Biochemist: The target is a BAR domain-containing protein from Pentapetalae: MSKFVSAFREIATYKELLRSQVEHVLIDRLTEFLSVDLQAVKESRYRFDKADSAYDQAREKFASLKKSTHADVVTGLEEDLHNSKSAFERSRFNLEFRQMLS

The starting minibinder is: SSPEMIVAKIKELKATDDDAESVEIVSDLIEIVQSMYDATKARYDSLKAEGGDPEEIADLKAALARKRDLLGTLHAGKAIYQLLDALSQ

A model of the two together, with the target as the first chain:
């Protein structure tokens, strides 16, 4: 019996197995990568929604100030408004970056 | 978009049994992920230079590491498909 013919058939079988394994590994790694990227977009949207709500709340508090409101309170609300606006703008840019490029 | 381009390439890779075509598909994937890496690196460098939010910088650094790991895997896969193609000649 020709052991050469048997060895040739085994080599062909191992080649097909290797092709199948490479494809499987690459698809699994690419799918995992996409899942992590999708999760990062979801987290960026959550952070944006929180910052948007905090900015809205700061704007409402500032808009409801009375002329009799103590100067220290006004200064604190102005600082909160500035900080929440900055956080909102950063979170919006980060979300847009995640959605458009990566 | 880059994620949609990757999904399309995955479908192409599943559909082909031609190793030379698989080499081309993985080469396209390398280009796509490299472009994503470069965009992420540019933003990371910009935030580092301006003293941006430390949490955002850390997130970008982790994203760069994940993209670098994927690129390494894609390069290895491409080399294996090149070997398979050569064995089919």
């Amino acid at each position: 019996m020709s052991k050469f013919v048997s060895a040739f058939r085994e080599i062909a079988t191992y080649k097909e197995l290797l092709r199948s394994q490479v494809e499987h590994v690459l698809i699994d790694r690419l799918t995992e990568f996409l899942s992590v990227d999708l999760q990062a977009v979801k987290e960026s949207r959550y952070r944006f929604d929180k910052a948007d709500s905090a900015y809205d709340q700061a704007r409402e508090k500032f808009a409801s100030l009375k002329k009799s409101t103590h100067a220290d309170v006004v200064t604190g609300l102005e600082e909160d408004l500035h900080n929440s606006k900055s956080a909102f703008e950063r979170s919006r840019f980060n979300l847009e970056f995640r959605q458009m490029l990566s | 978009s880059s994620p949609e381009m990757i999904v399309a390439k995955i479908k192409e890779l599943k559909a082909t049994d031609d190793d030379a075509e698989s080499v081309e598909i993985v080469s396209d994937l390398i280009e796509i992920v490299q472009s994503m890496y470069d965009a992420t690196k540019a933003r990371y460098d910009s935030l580092k230079a301006e003293g941006g939010d430390p949490e955002e910088i850390a997130d970008l650094k982790a994203a760069l590491a994940r993209k670098r790991d994927l690129l390494g895997t894609l390069h290895a896969g491409k080399a294996i498909y090149q070997l398979l193609d050569a064995l089919s000649q």

All structures and binding outcomes here are computed predictions, not measurements.

In the binder, Thr40 on helix 2 grazes target Phe97, and Arg66 on helix 3 rests against target Val36. Does Thr40Ile/Arg66Leu strengthen the binder's hold?

Structural biologist: Yes, predicted binding strengthens, and this mutant becomes the template for further substitutions. Ile40 packs against target Phe97 and Leu101, and Leu66 against target Phe33 and Val36. Nonpolar side chains probably suit these greasy patches better, though neither substitution can be credited alone.

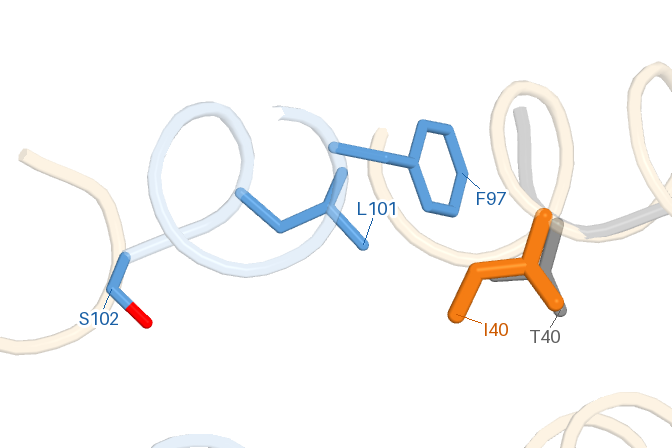
Thr40Ile is shown near target Phe97, Leu101 and Ser102, with the old side chain gray, the new one orange and target residues blue. In every panel, a dashed line is a polar contact in that particular model; some don't hold up in repeat predictions, and the text doesn't count them.

Biochemist: Binder Leu13, on helix 1, contacts target Leu26, Ile40 has the packing just described, and Lys67 on helix 3 meets target Phe33. Briefly: Leu13Asn/Ile40Gln/Lys67Phe and binding?

Structural biologist: It greatly impairs predicted binding, so the template stays. Phe67 still meets target Phe33, but Asn13 only brushes target Glu23, and Gln40 finds no stable partner. Replacing hydrophobic contacts with polar amides is the likely cost.

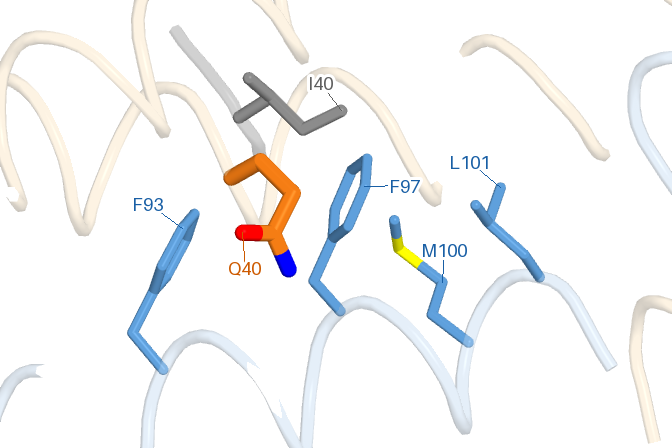
Ile40Gln is shown with target Phe93, Phe97, Met100 and Leu101.

Biochemist: Binder Ser2, on helix 1, hydrogen-bonds to the backbone of target Leu101. Binder Met36, on helix 2, touches target Phe33, as does Leu66. Might Ser2Asn/Met36Lys/Leu66Ile bind more poorly?

Structural biologist: No, binding is expected to be similar, and the template is unchanged. Asn2 loses that bond, but Lys36 makes one to the backbone of target Met100. Ile66 keeps target Phe33 while letting go of Val36. Gains and losses may cancel.

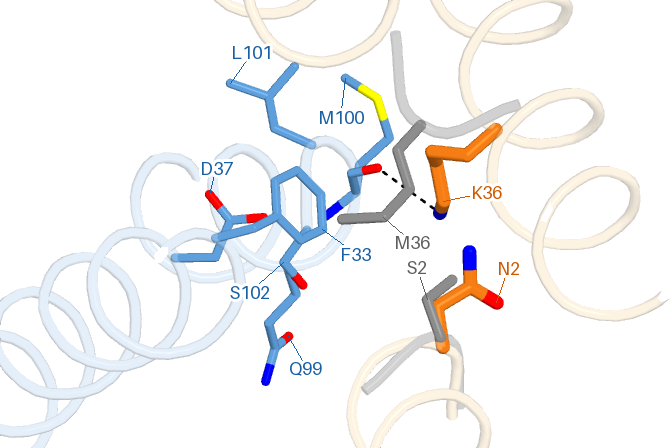
Met36Lys and Ser2Asn are shown with target Phe33, Met100, Leu101 and Ser102.

Biochemist: Binder Pro3, on helix 1, lies against target Ser102, and Asp59, on helix 3, forms a salt bridge with target Arg47. Does Pro3Ser/Asp59Leu strengthen binding?

Structural biologist: No, predicted binding gets weaker, and the mutant is set aside. Ser3 hardly reaches the target. Leu59 gives up the salt bridge for target Phe97, which binder Ile40 and Arg43 no longer cover. The new hydrophobic contact may simply displace existing ones.

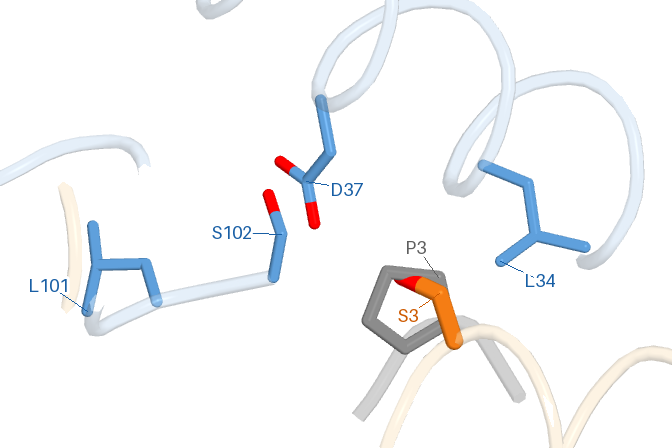
Pro3Ser is shown with target Leu34, Asp37, Leu101 and Ser102.

Biochemist: Binder Ile10, on helix 1, sits against target Ile27 and Leu30. Briefly: Ile10Val and binding?

Structural biologist: Essentially no predicted effect, so Ile10 stays. Valine reaches the same residues, suggesting that isoleucine's extra carbon is dispensable.

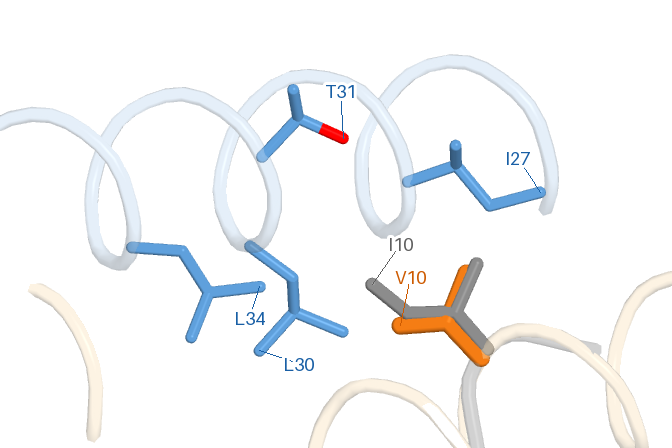
Ile10Val is shown with target Ile27, Leu30, Thr31 and Leu34.

Biochemist: Back to binder Pro3, against target Ser102. Might Pro3His bind more poorly?

Structural biologist: No, it is predicted to bind better and becomes the template. His3 keeps target Ser102, adds packing with Leu34, Asp37 and Leu38, and hydrogen-bonds to Asp37. Its ring probably suits this mixed patch by offering both surface and a polar nitrogen. Binder Lys67 also gains a salt bridge to target Asp37.

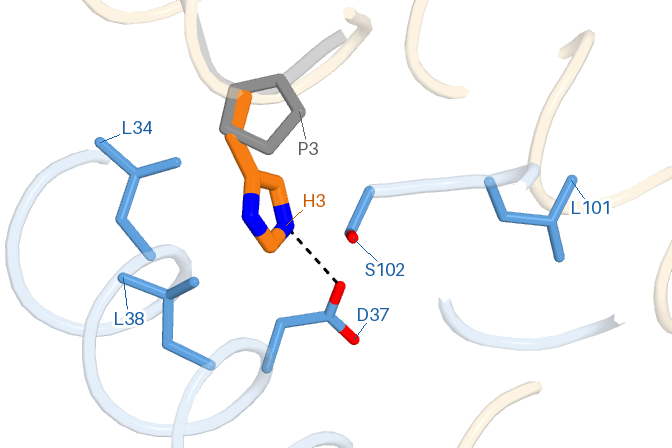
Pro3His is shown with target Leu34, Asp37, Leu38 and Ser102.

Biochemist: Near that histidine, the binder's terminal Ser1 hydrogen-bonds to the backbone of target Ser102. Binder Arg43, on helix 2, lies across target Phe93 and Phe97. Does Ser1Leu/His3Gln/Arg43Val tighten the hold?

Structural biologist: No, modelled binding weakens, so the template stands. Leu1 loses the backbone bond, Gln3 loses target Asp37 and Leu38, and Val43 no longer reaches target Phe93. Any of these losses could contribute.

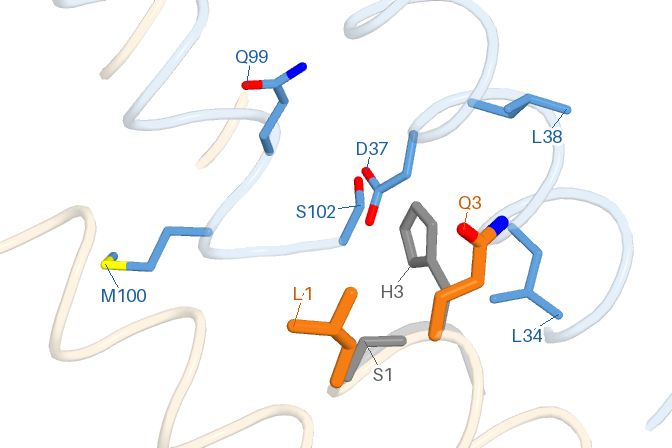
His3Gln and Ser1Leu are shown with target Leu34, Asp37, Leu38 and Ser102.

Biochemist: Binder Asp17, in a loop, skims target Arg19. On helix 3, Glu55 skims target Arg47, and Ile80 contacts target Leu18 and Val22. Briefly: Asp17Met/Glu55Gln/Ile80Asn and binding?

Structural biologist: No appreciable effect is predicted, and none is kept. Met17 and Gln55 remain peripheral, while Asn80 retains only target Val22. Position 80 seems to tolerate some lost packing.

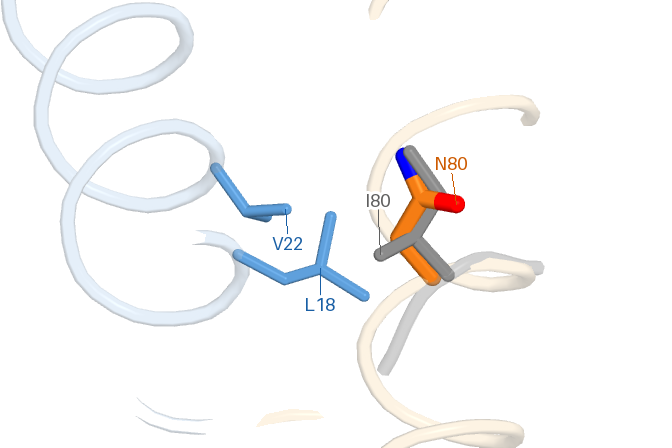
Ile80Asn is shown with target Leu18 and Val22.

Biochemist: Binder Asp59 pairs with target Arg47, and Leu87, near the end of helix 3, leans on target Lys15. Might Asp59Ser/Leu87Ala bind more poorly?

Structural biologist: No, similar binding is expected, leaving the template as it is. Ala87 scarcely reaches target Lys15, and Ser59 hydrogen-bonds to target Arg98 instead. Either the old contacts matter little or new ones compensate.

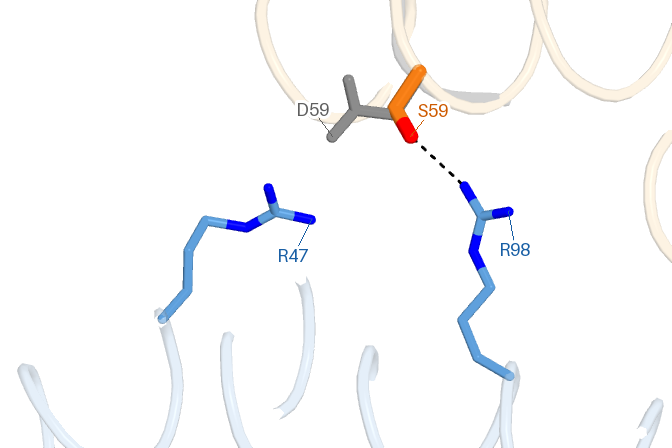
Asp59Ser is shown with target Arg47 and Arg98.

Biochemist: Binder Met36 meets target Phe33, Leu60 on helix 3 grazes target Phe97, and Ile80 covers target Leu18 and Val22. Does Met36Ile/Leu60Tyr/Ile80Val strengthen binding?

Structural biologist: No, predicted binding stays roughly where it was, and the template holds. Tyr60 packs against target Phe97 and Arg98 and hydrogen-bonds to Asn94, while Val80 keeps isoleucine's partners. But binder Ile36 and Leu66 lose packing around target Phe33, perhaps offsetting the gain.

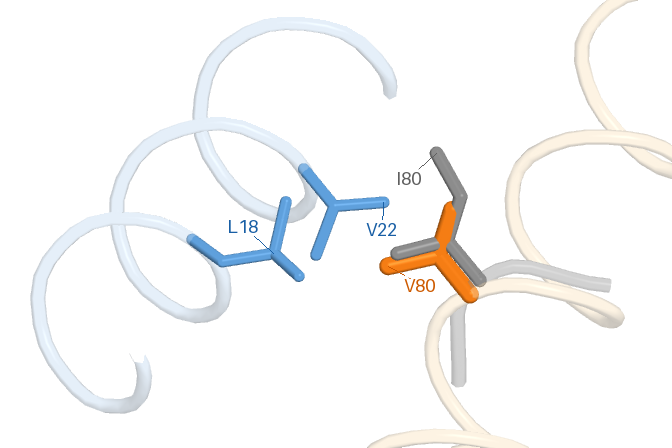
Ile80Val is shown with target Leu18 and Val22.

Biochemist: A turn along from binder Asp59 and its bridge to target Arg47, binder Ala63 just reaches target Arg98. Briefly: Asp59Glu/Ala63Asp and binding?

Structural biologist: No real change is computed, so neither carries forward. Glu59 preserves the bridge. Asp63 pairs with target Arg98 but also approaches target Asp37, so repulsion may cancel the attraction.

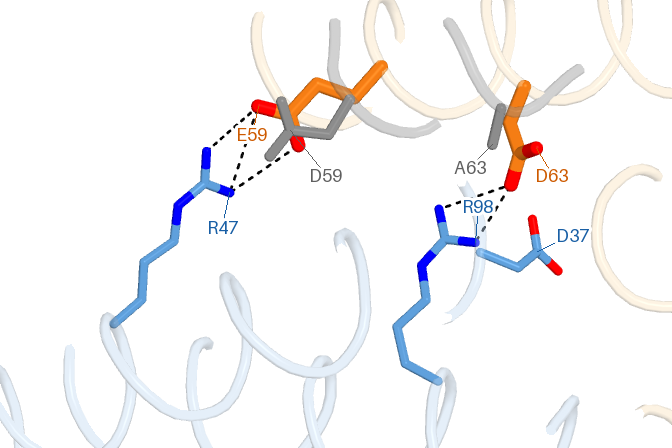
Asp59Glu and Ala63Asp are shown with target Asp37, Arg47 and Arg98.

Biochemist: Binder Met36 shares target Phe33 with Leu70 of helix 3, which also touches target Leu30. Might Met36His/Leu70Thr bind more poorly?

Structural biologist: No, predicted binding is similar, and the template stays. Both new residues retain target Phe33. His36 also packs against target Leu101 and bonds to its backbone, while Thr70 trades target Leu30 for Arg29. Binder Leu74 takes up target Leu30, possibly compensating.

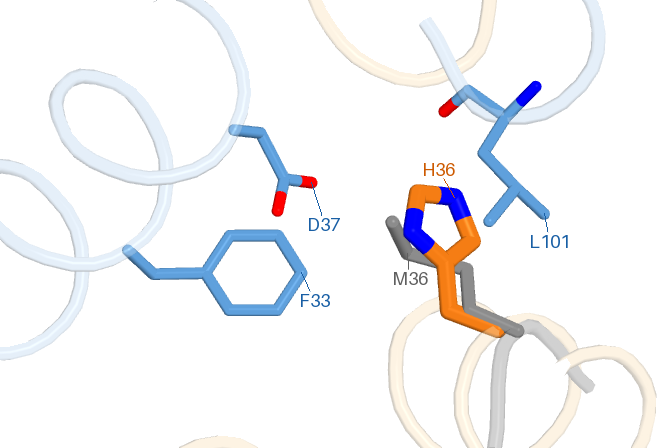
Met36His is shown with target Phe33, Asp37 and Leu101.

Biochemist: On binder helix 3, Glu55 skims target Arg47, Leu74 brushes target Leu26 and Leu30, and Leu84 nestles among target Lys15, Leu18 and Arg19. Does Glu55Lys/Leu74Thr/Leu84Phe strengthen the hold?

Structural biologist: No, computed binding gets weaker, and the mutant is dropped. Lys55 puts positive charge beside target Arg47, and Thr74 remains marginal. Phe84 keeps leucine's partners, but binder Ile80 loses target Leu18, and Leu87 loses target Lys15. Repulsion and crowding by the ring are both plausible causes.

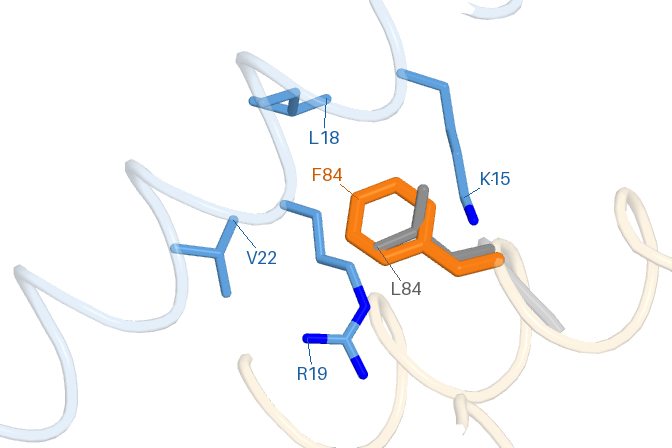
Leu84Phe is shown with target Lys15, Leu18, Arg19 and Val22.

Biochemist: Binder Arg43 spans target Phe93 and Phe97, and Tyr81 on helix 3 covers target Val22 and Leu26. Briefly: Arg43Gly/Tyr81Met and binding?

Structural biologist: It impairs predicted binding and is not kept. Met81 preserves tyrosine's contacts, but Gly43 has no side chain to lay across the rings, and binder Ile40 loses target Phe97 too. That lost packing is the likelier cause, and glycine may also loosen the helix.

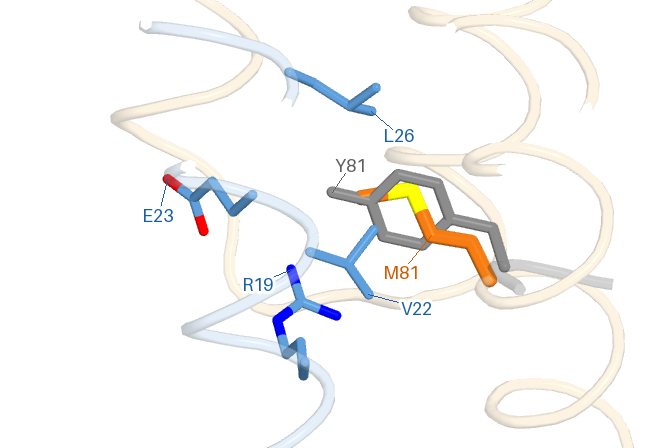
Tyr81Met is shown with target Arg19, Val22, Glu23 and Leu26.

Biochemist: Binder Glu56, early in helix 3, rests against target Asn94. Might Glu56Arg bind more poorly?

Structural biologist: Yes, poorer binding is expected, so the template stands. Arg56 moves onto target Phe93, while binder His3 loses target Leu38, Ile40 loses target Phe97, and Ser2 loses its bond to target Leu101. Positive charge may be unwelcome near target Arg90 and Arg98, shifting how the binder sits.

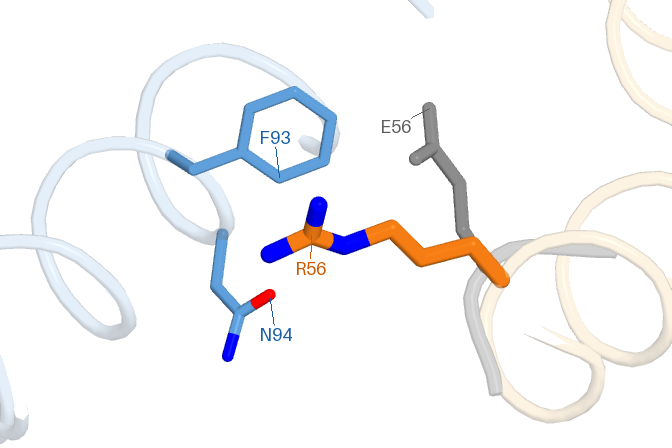
Glu56Arg is shown with target Phe93 and Asn94, with the old binder laid onto the new pose.

Biochemist: Binder Glu55 grazes target Arg47, Glu56 touches target Asn94, and Lys67 contacts target Phe33 while pairing with Asp37. Does Glu55Gln/Glu56Asp/Lys67Arg strengthen binding?

Structural biologist: Yes, predicted binding strengthens, making this the template. Asp56 hydrogen-bonds to target Asn94 and forms a salt bridge with target Arg90, which the binder's loop residue Asp53 now pairs with too. Gln55 stays peripheral, and Arg67 keeps lysine's partners despite approaching target Arg98. The new charge pairing is a likely explanation, though no substitution is tested alone.

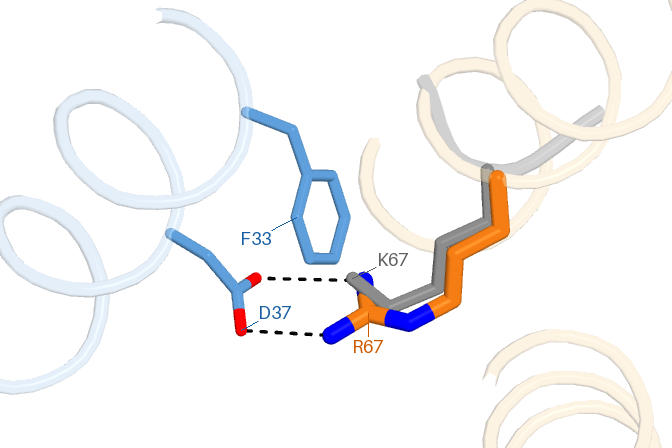
Lys67Arg is shown with target Phe33 and Asp37.

Biochemist: Which design comes out best overall?

Structural biologist: This template, carrying Pro3His/Thr40Ile/Glu55Gln/Glu56Asp/Arg66Leu/Lys67Arg. It is predicted to bind far better than the starting design, with a confidently modelled interface: SSHEMIVAKIKELKATDDDAESVEIVSDLIEIVQSMYDAIKARYDSLKAEGGDPQDIADLKAALALRRDLLGTLHAGKAIYQLLDALSQ

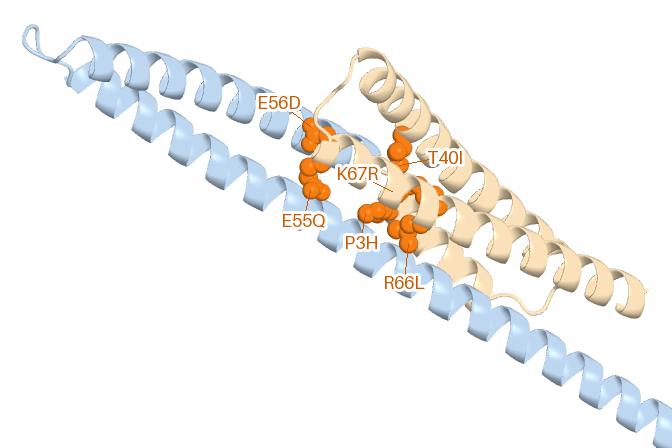
The final complex is shown with the target pale blue, the binder pale orange and side chains that differ from the start as orange spheres.

Biochemist: What does this target want from a binder?

Structural biologist: The predictions favor broad hydrophobic packing with matched polar contacts around it. Binder Ile6, Ile10, Leu13, Leu29, Leu66, Leu70, Tyr81 and Leu84 cover the target's nonpolar stripe from Leu18 to Val36, although Ile6 and Leu29 are never varied. The target's Phe93, Phe97 and Leu101 patch appears to want a nonpolar residue at binder position 40 and a long side chain at 43.

Among the binder's polar residues, histidine at 3, facing target Asp37, has the clearest support. The predictions also favor acidic residues at 53 and 56, near target Arg90, and a basic one at 67. Binder positions 36, 59 and 80 seem more forgiving.

They argue against arginine at binder position 56. With less certainty, because those substitutions come in groups, they also disfavor polar amides at 13 and 40, short side chains at 43, lysine at 55 and a bulky ring at 84.